# Side-chain changes in a minibinder against Chloroflexota Dps

The target is Dps, the DNA starvation/stationary phase protection protein, from Chloroflexota. The site is a mostly helical surface with a loop at one edge, and the 63-residue binder lay across it with two helices and their connecting loop.

Target sequence: MAKKNTVLHEEQQAKLIELLNRRLADVIDLQLQSRQAYWNVEGPHFMALRELFDKVAQGVEEYANLIAGRIVQLGGKAEGTVQTVAMRSSLDRYWLSTAEGNGHIDALSTTLTDFGRHAHYASAQASELNDADSAAILTEIGRGIDKWLWLVSTNQQSGS

Starting binder sequence: DEDEDEDEDEDEEEEEEEIRKMRRQLEMLELILREAPDFLDEDDIAFVKRLIRKLREYLEERQ

Backbone model:
């Protein structure tokens, strides 16, 4: 009885750790993409959005800490170096080479949207694995991403 | 000999469009503070106020 529970628990924990490490790679990639958008957007009319991108990069760093902390609580190792992120991230390619002002904003908005979807998927997966704590963390992250998308959309009202 | 004057006119039109966009951004940020949605925390509000200040200062310099 106890040994069977221990084996099933260990398999579920391994799946959770893998799930969280995939989202850790995504969120680190998102942080780098947010920084890249911040560096490259230019022009006085992007003043507000540039500051928002810096705020996003800072907030995403905190999300990485939340995910990594949960991995360690589950007995895993958080894996977040650049080589691992490049291999694991499921975020779409950032087409920065074609970007003038709006292109940087569109690229980051697309990446934020994609990561929000991944966070919601991962929350549902954690729930299916009976880990309500991981599911709650992933939902909170998704809600934070939705807030920043709302701010971007509201401030992007084009005189275009 | 007159190429330079035409370039200056185009730059002025671009600046006027930029100013118009920035005034719209300012109006939207002011609306955000007036509505003050519950999901914006104290740090978010301080951030929006800082953006408003920067836009106002820039726009006042351009008068």

All structures and outcomes here were computed rather than measured, so effects on binding are at best educated guesses. Each variant was compared with the template, meaning the best design up to that point. Target residues are marked "Dps" or "target"; all others belong to the binder.

## p.Glu18Asp and p.Met22Arg

This pair scored far below the starting template and had no reliable pose. In the first helix, Glu18 had hydrogen-bonded to Dps His45, while Met22 lay against Dps Pro44 and His45. A shorter acid may have reached poorly, or arginine may have disrupted the nonpolar packing.

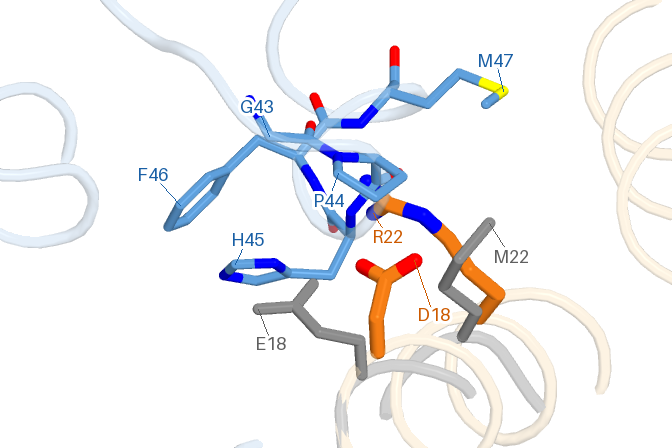
p.Met22Arg and p.Glu18Asp laid onto the earlier pose near Dps Pro44 and His45, with old side chains gray, new ones orange and target residues blue. Here and below, any dashes link polar atoms that lie close in one sampled model; the discussion ignores those that don't recur across predictions.

## p.Gln25Arg

Arginine here was predicted to diminish binding sharply. Gln25, in the first helix, had hydrogen-bonded to the backbone of Dps His45, whereas the variant could not be placed with confidence. Arginine can donate hydrogen bonds too, so its length or charge was the likelier problem.

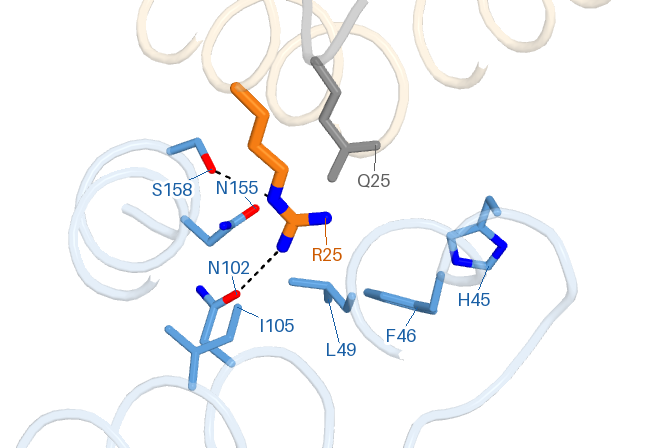
p.Gln25Arg with Dps His45, Phe46, Leu49 and Asn155.

## p.Arg24Trp and p.Leu51Met

The variant came out far behind in the prediction, with its pose uncertain. Arg24 in the first helix had only grazed Dps Ser158 and Ser160, while Leu51 in the second rested on Dps Ala48 and Glu51. Either the bulky indole or the loss of leucine's shape could have been responsible.

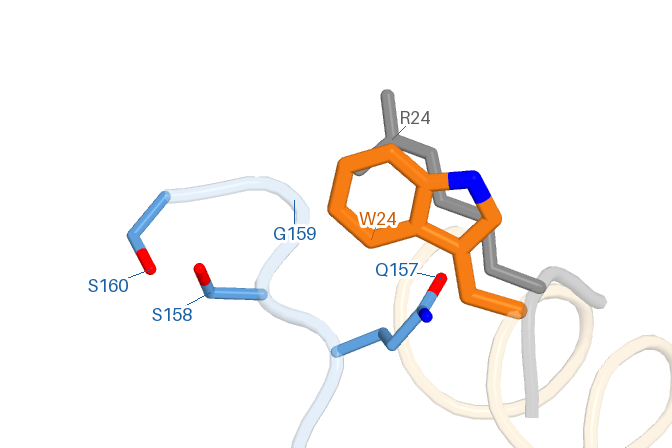
p.Arg24Trp laid onto the earlier pose near Dps Gln157, Ser158 and Ser160.

## p.Phe47Trp

Tryptophan scored below the template. Phe47, in the second helix, had sat against Dps Glu51, Leu52 and Lys55, where a flat ring can cover both a leucine and the carbon stems of charged residues. The larger ring gave no dependable pose and perhaps did not fit.

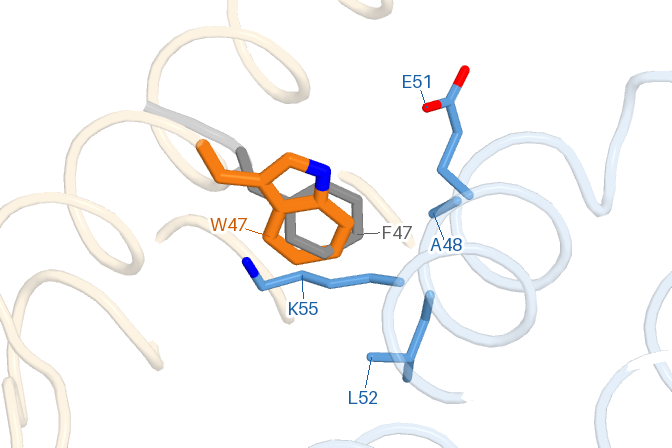
p.Phe47Trp with Dps Glu51, Leu52 and Lys55.

## p.Leu29Phe

The modelled interface improved, making this variant the template. Leu29, in the first helix, had brushed Dps Ala48 and Asn155, and phenylalanine only brushed the latter. The gains appeared elsewhere: Ile32 met Dps Leu151, Ala36 met Dps Trp150, and Leu55 met Dps Ala48. The ring may have helped indirectly by adjusting how the helices sat.

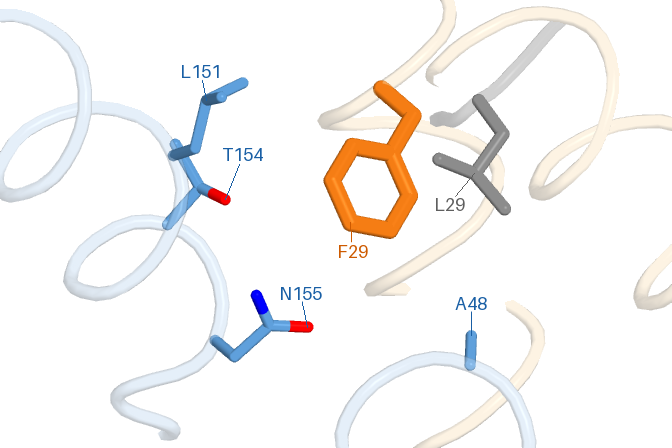
p.Leu29Phe with Dps Ala48, Leu151 and Asn155.

## p.Ile32Asn

This change was predicted to boost binding and was carried forward. Late in the first helix, asparagine kept isoleucine's contacts with Dps Trp150, Leu151 and Thr154 and added a hydrogen bond to the threonine. An amide plausibly suited this spot because a hydroxyl borders the hydrophobic patch. Gln25 also gained contact with Dps Leu49, and Leu40 with Dps Trp150.

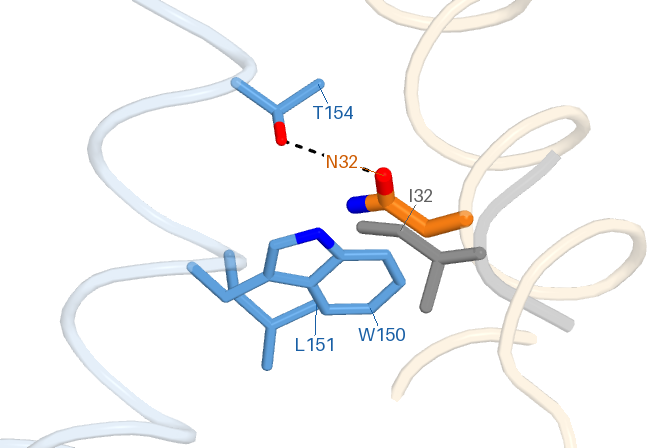
p.Ile32Asn with Dps Trp150, Leu151 and Thr154.

## p.Lys21His and p.Asn32Val

Together these came out behind in the prediction. Lys21, in the first helix, had leaned on Dps His45, which histidine only skimmed. Val32 still covered Dps Trp150 and Leu151 but lost both the contact and the hydrogen bond with Dps Thr154. Binder contacts with Dps Pro44 and Leu49 also went, as did that between Leu40 and Dps Trp150. Either change could have contributed.

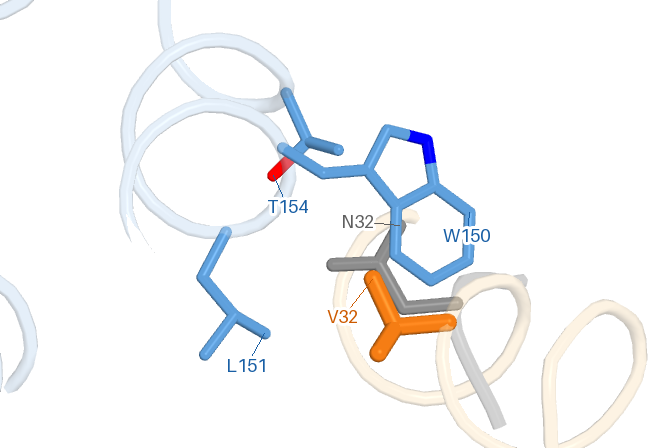
p.Asn32Val with Dps Trp150, Leu151 and Thr154.

## p.Leu51Ile

The modelled interface deteriorated, although isoleucine touched the same Dps Ala48 and Glu51. Met28 and Phe29 picked up contacts, while Gln25 left Dps Leu49 and Lys54 stopped packing against Dps Glu51. That trade does not clearly explain the result, though branching nearer the backbone may have fitted the helix less well.

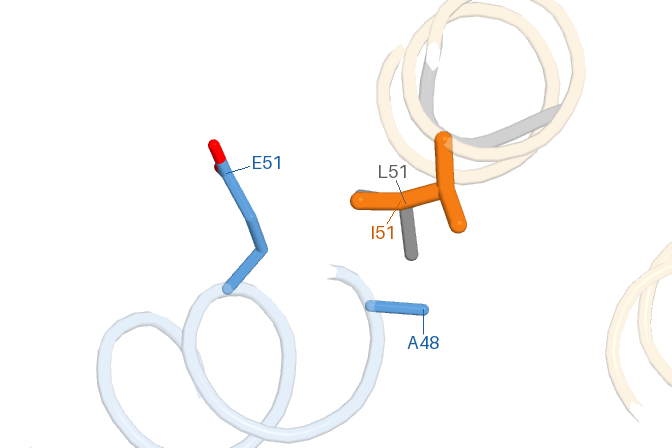
p.Leu51Ile with Dps Ala48 and Glu51.

## p.Ala36Ser

Serine scored level with the template and was not kept. Both small side chains rested on Dps Trp150 from the connecting loop, and the hydroxyl found no hydrogen-bond partner on the target.

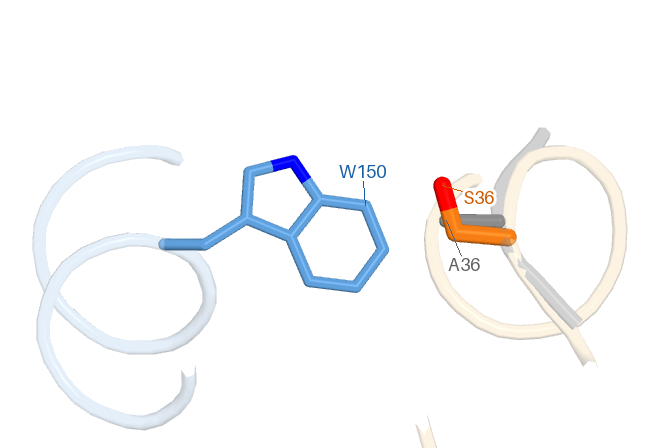
p.Ala36Ser beside Dps Trp150.

## p.Arg24Phe and p.Arg50Met

This pair scored above the template and replaced it. Arg24 had been lying against Dps Ser158, and phenylalanine spread across Dps Asn155 and Gln157 as well, as a ring can against flat amide groups. In the second helix, Arg50 had scarcely reached Dps Glu51, and methionine made no persistent contact. Lys54 lost packing against that same target glutamate. The ring offers the more visible explanation, but removing either positive charge might also have mattered.

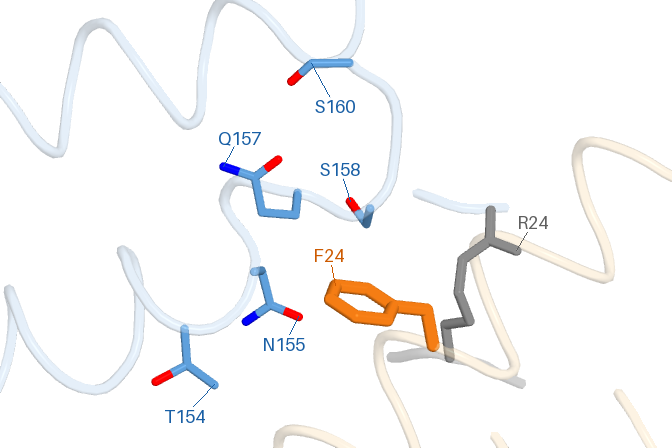
p.Arg24Phe with Dps Asn155, Gln157 and Ser158.

## p.Glu6Ile

The prediction was essentially unchanged, and the template stayed. Near the start of the first helix, neither side chain made lasting contact with Dps, which probably explains the indifference.

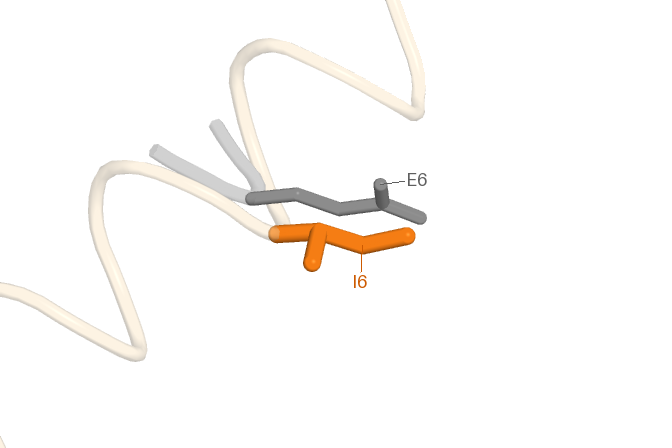
p.Glu6Ile, with no target residue near enough to draw.

## p.Gln25His and p.Ala36Asp

The variant came out ahead in the prediction and became the template. His25 gave up glutamine's bond to the Dps His45 backbone, but nestled among Dps His45, Leu49 and Asn155 and hydrogen-bonded to the last. An imidazole offers both a packing face and polar nitrogens, a plausible match for this mixed surface. Asp36 touched Dps Trp150 as alanine had. Met28 also reached Dps Asn155, and Leu40 and Val48 reached Dps Leu151. Neither change was tested alone, so the credit cannot be divided.

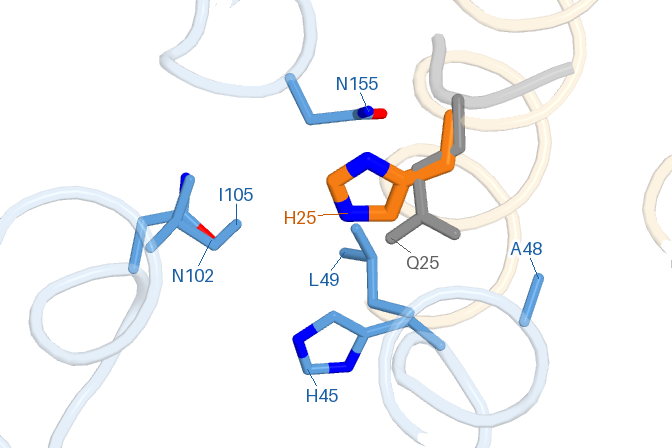
p.Gln25His with Dps His45, Leu49 and Asn155.

## p.Glu18Asp and p.Phe24Ile

These changes were predicted to diminish binding. Asp18 retained packing on Dps Pro44 and His45 and a hydrogen bond to the histidine, but lost glutamate's additional bond to its backbone. Ile24 touched Dps Gln157 and Ser158, leaving Dps Asn155. His25 exchanged its bond to Dps Asn155 for bonds to Dps Ser158 and the Dps His45 backbone, which apparently did not compensate.

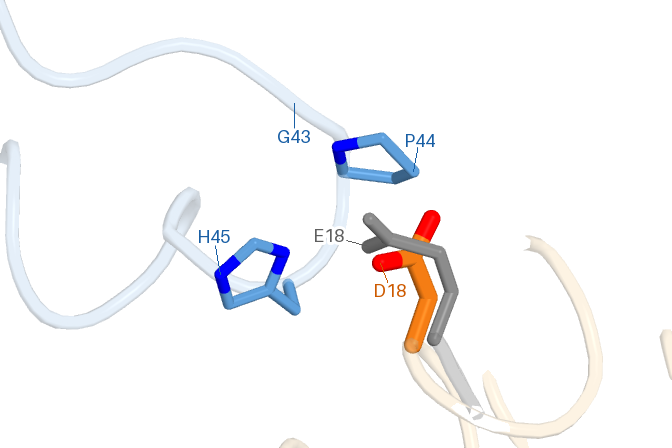
p.Glu18Asp with Dps Gly43, Pro44 and His45.

## p.Phe29Arg

Arginine scored far below the template, and no trustworthy pose emerged. By this stage Phe29 had settled against Dps Leu52. The change probably put a charge where nonpolar packing was needed.

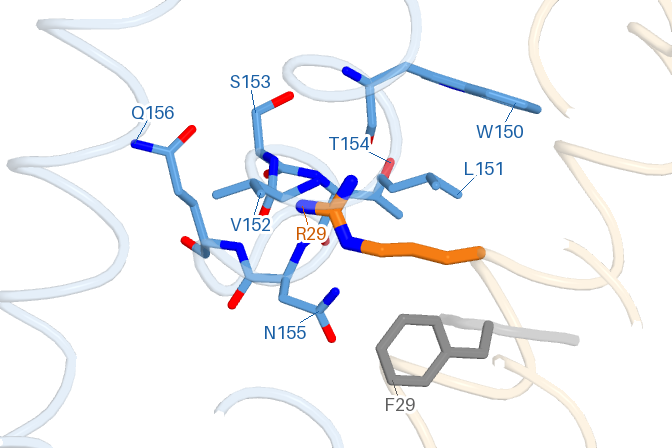
p.Phe29Arg laid onto the earlier pose near Dps Leu151, Thr154 and Asn155.

## p.Glu18Asn and p.Leu55Glu

With this pair, the modelled interface deteriorated. Asn18 still touched Dps Pro44 and hydrogen-bonded to Dps His45, but lost the backbone bond and packing against that histidine, which His25 also left. In the second helix, Leu55 had covered Dps Met47 and Ala48, while glutamate reached only the alanine. Shorter reach at one position and charge beside a nonpolar surface at the other are both plausible causes.

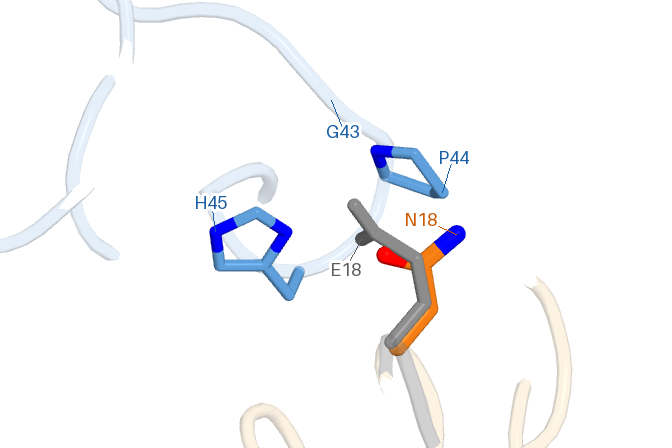
p.Glu18Asn with Dps Gly43, Pro44 and His45.

## p.Leu40Tyr and p.Phe47Leu

The variant fell far behind in the prediction and lacked a credible pose. From the loop, Leu40 had fitted against Dps Lys147, Trp150 and Leu151, where tyrosine may have been too large. Leucine at 47 may instead have covered too little of Dps Glu51, Leu52 and Lys55. Their effects could not be separated.

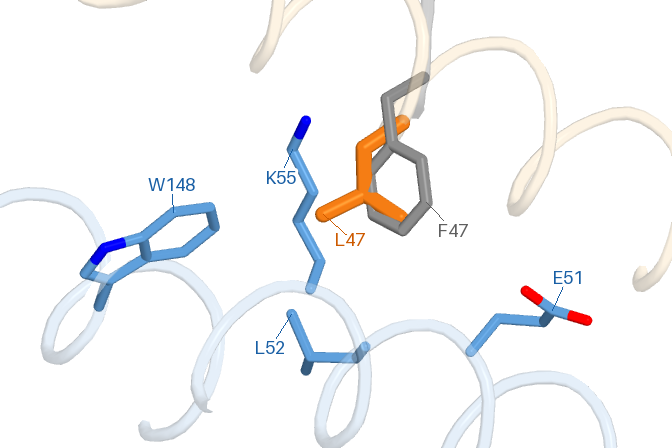
p.Phe47Leu with Dps Glu51, Leu52 and Lys55.

## The final design

The best design carried p.Arg24Phe, p.Gln25His, p.Leu29Phe, p.Ile32Asn, p.Ala36Asp and p.Arg50Met. It scored far above the start, with a confidently predicted interface.

Final binder sequence: DEDEDEDEDEDEEEEEEEIRKMRFHLEMFELNLREDPDFLDEDDIAFVKMLIRKLREYLEERQ

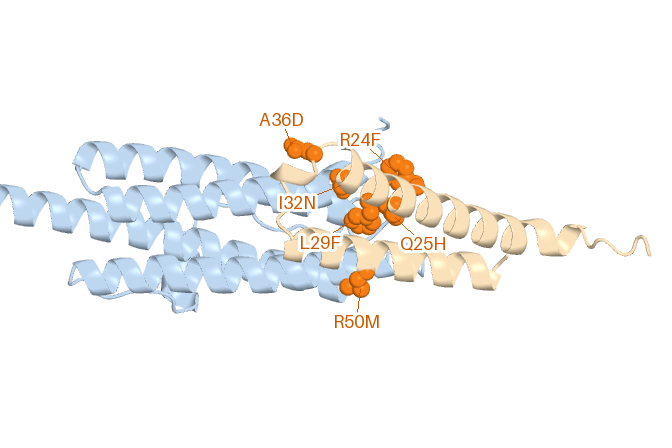
The final complex, with Dps pale blue, the binder pale orange and side chains that differ from the start as orange spheres.

## What this target wants from a binder

Around Dps Pro44 and His45, the predictions favored keeping Glu18, Lys21 and Met22, long side chains that pack against the loop, with glutamate adding hydrogen bonds. Their replacements were only tested in pairs. Along the polar stretch at Dps Thr154 and Asn155, they favored Asn32 and His25, which both pack and hydrogen-bond, with Phe24 and Met28 alongside. Of these, only Asn32 showed a benefit in isolation.

Nonpolar side chains carried much of the remainder: Phe29 and Phe47 at Dps Leu52; Phe39, Leu40 and Val48 around Dps Trp150 and Leu151; and Leu51, Leu55 and Tyr58 around Dps Met47 and Ala48. Salt bridges joined Asp44 to Dps Lys147 and Lys54 to Dps Glu51, though neither was tested. Position 36 accepted small or short polar residues, and position 6 seemed to matter little.

The predictions argued most clearly against arginine at 25 or 29, tryptophan at 47 and isoleucine at 51. Paired changes also suggested caution about shortening Glu18, enlarging Leu40 or putting a charge at 55.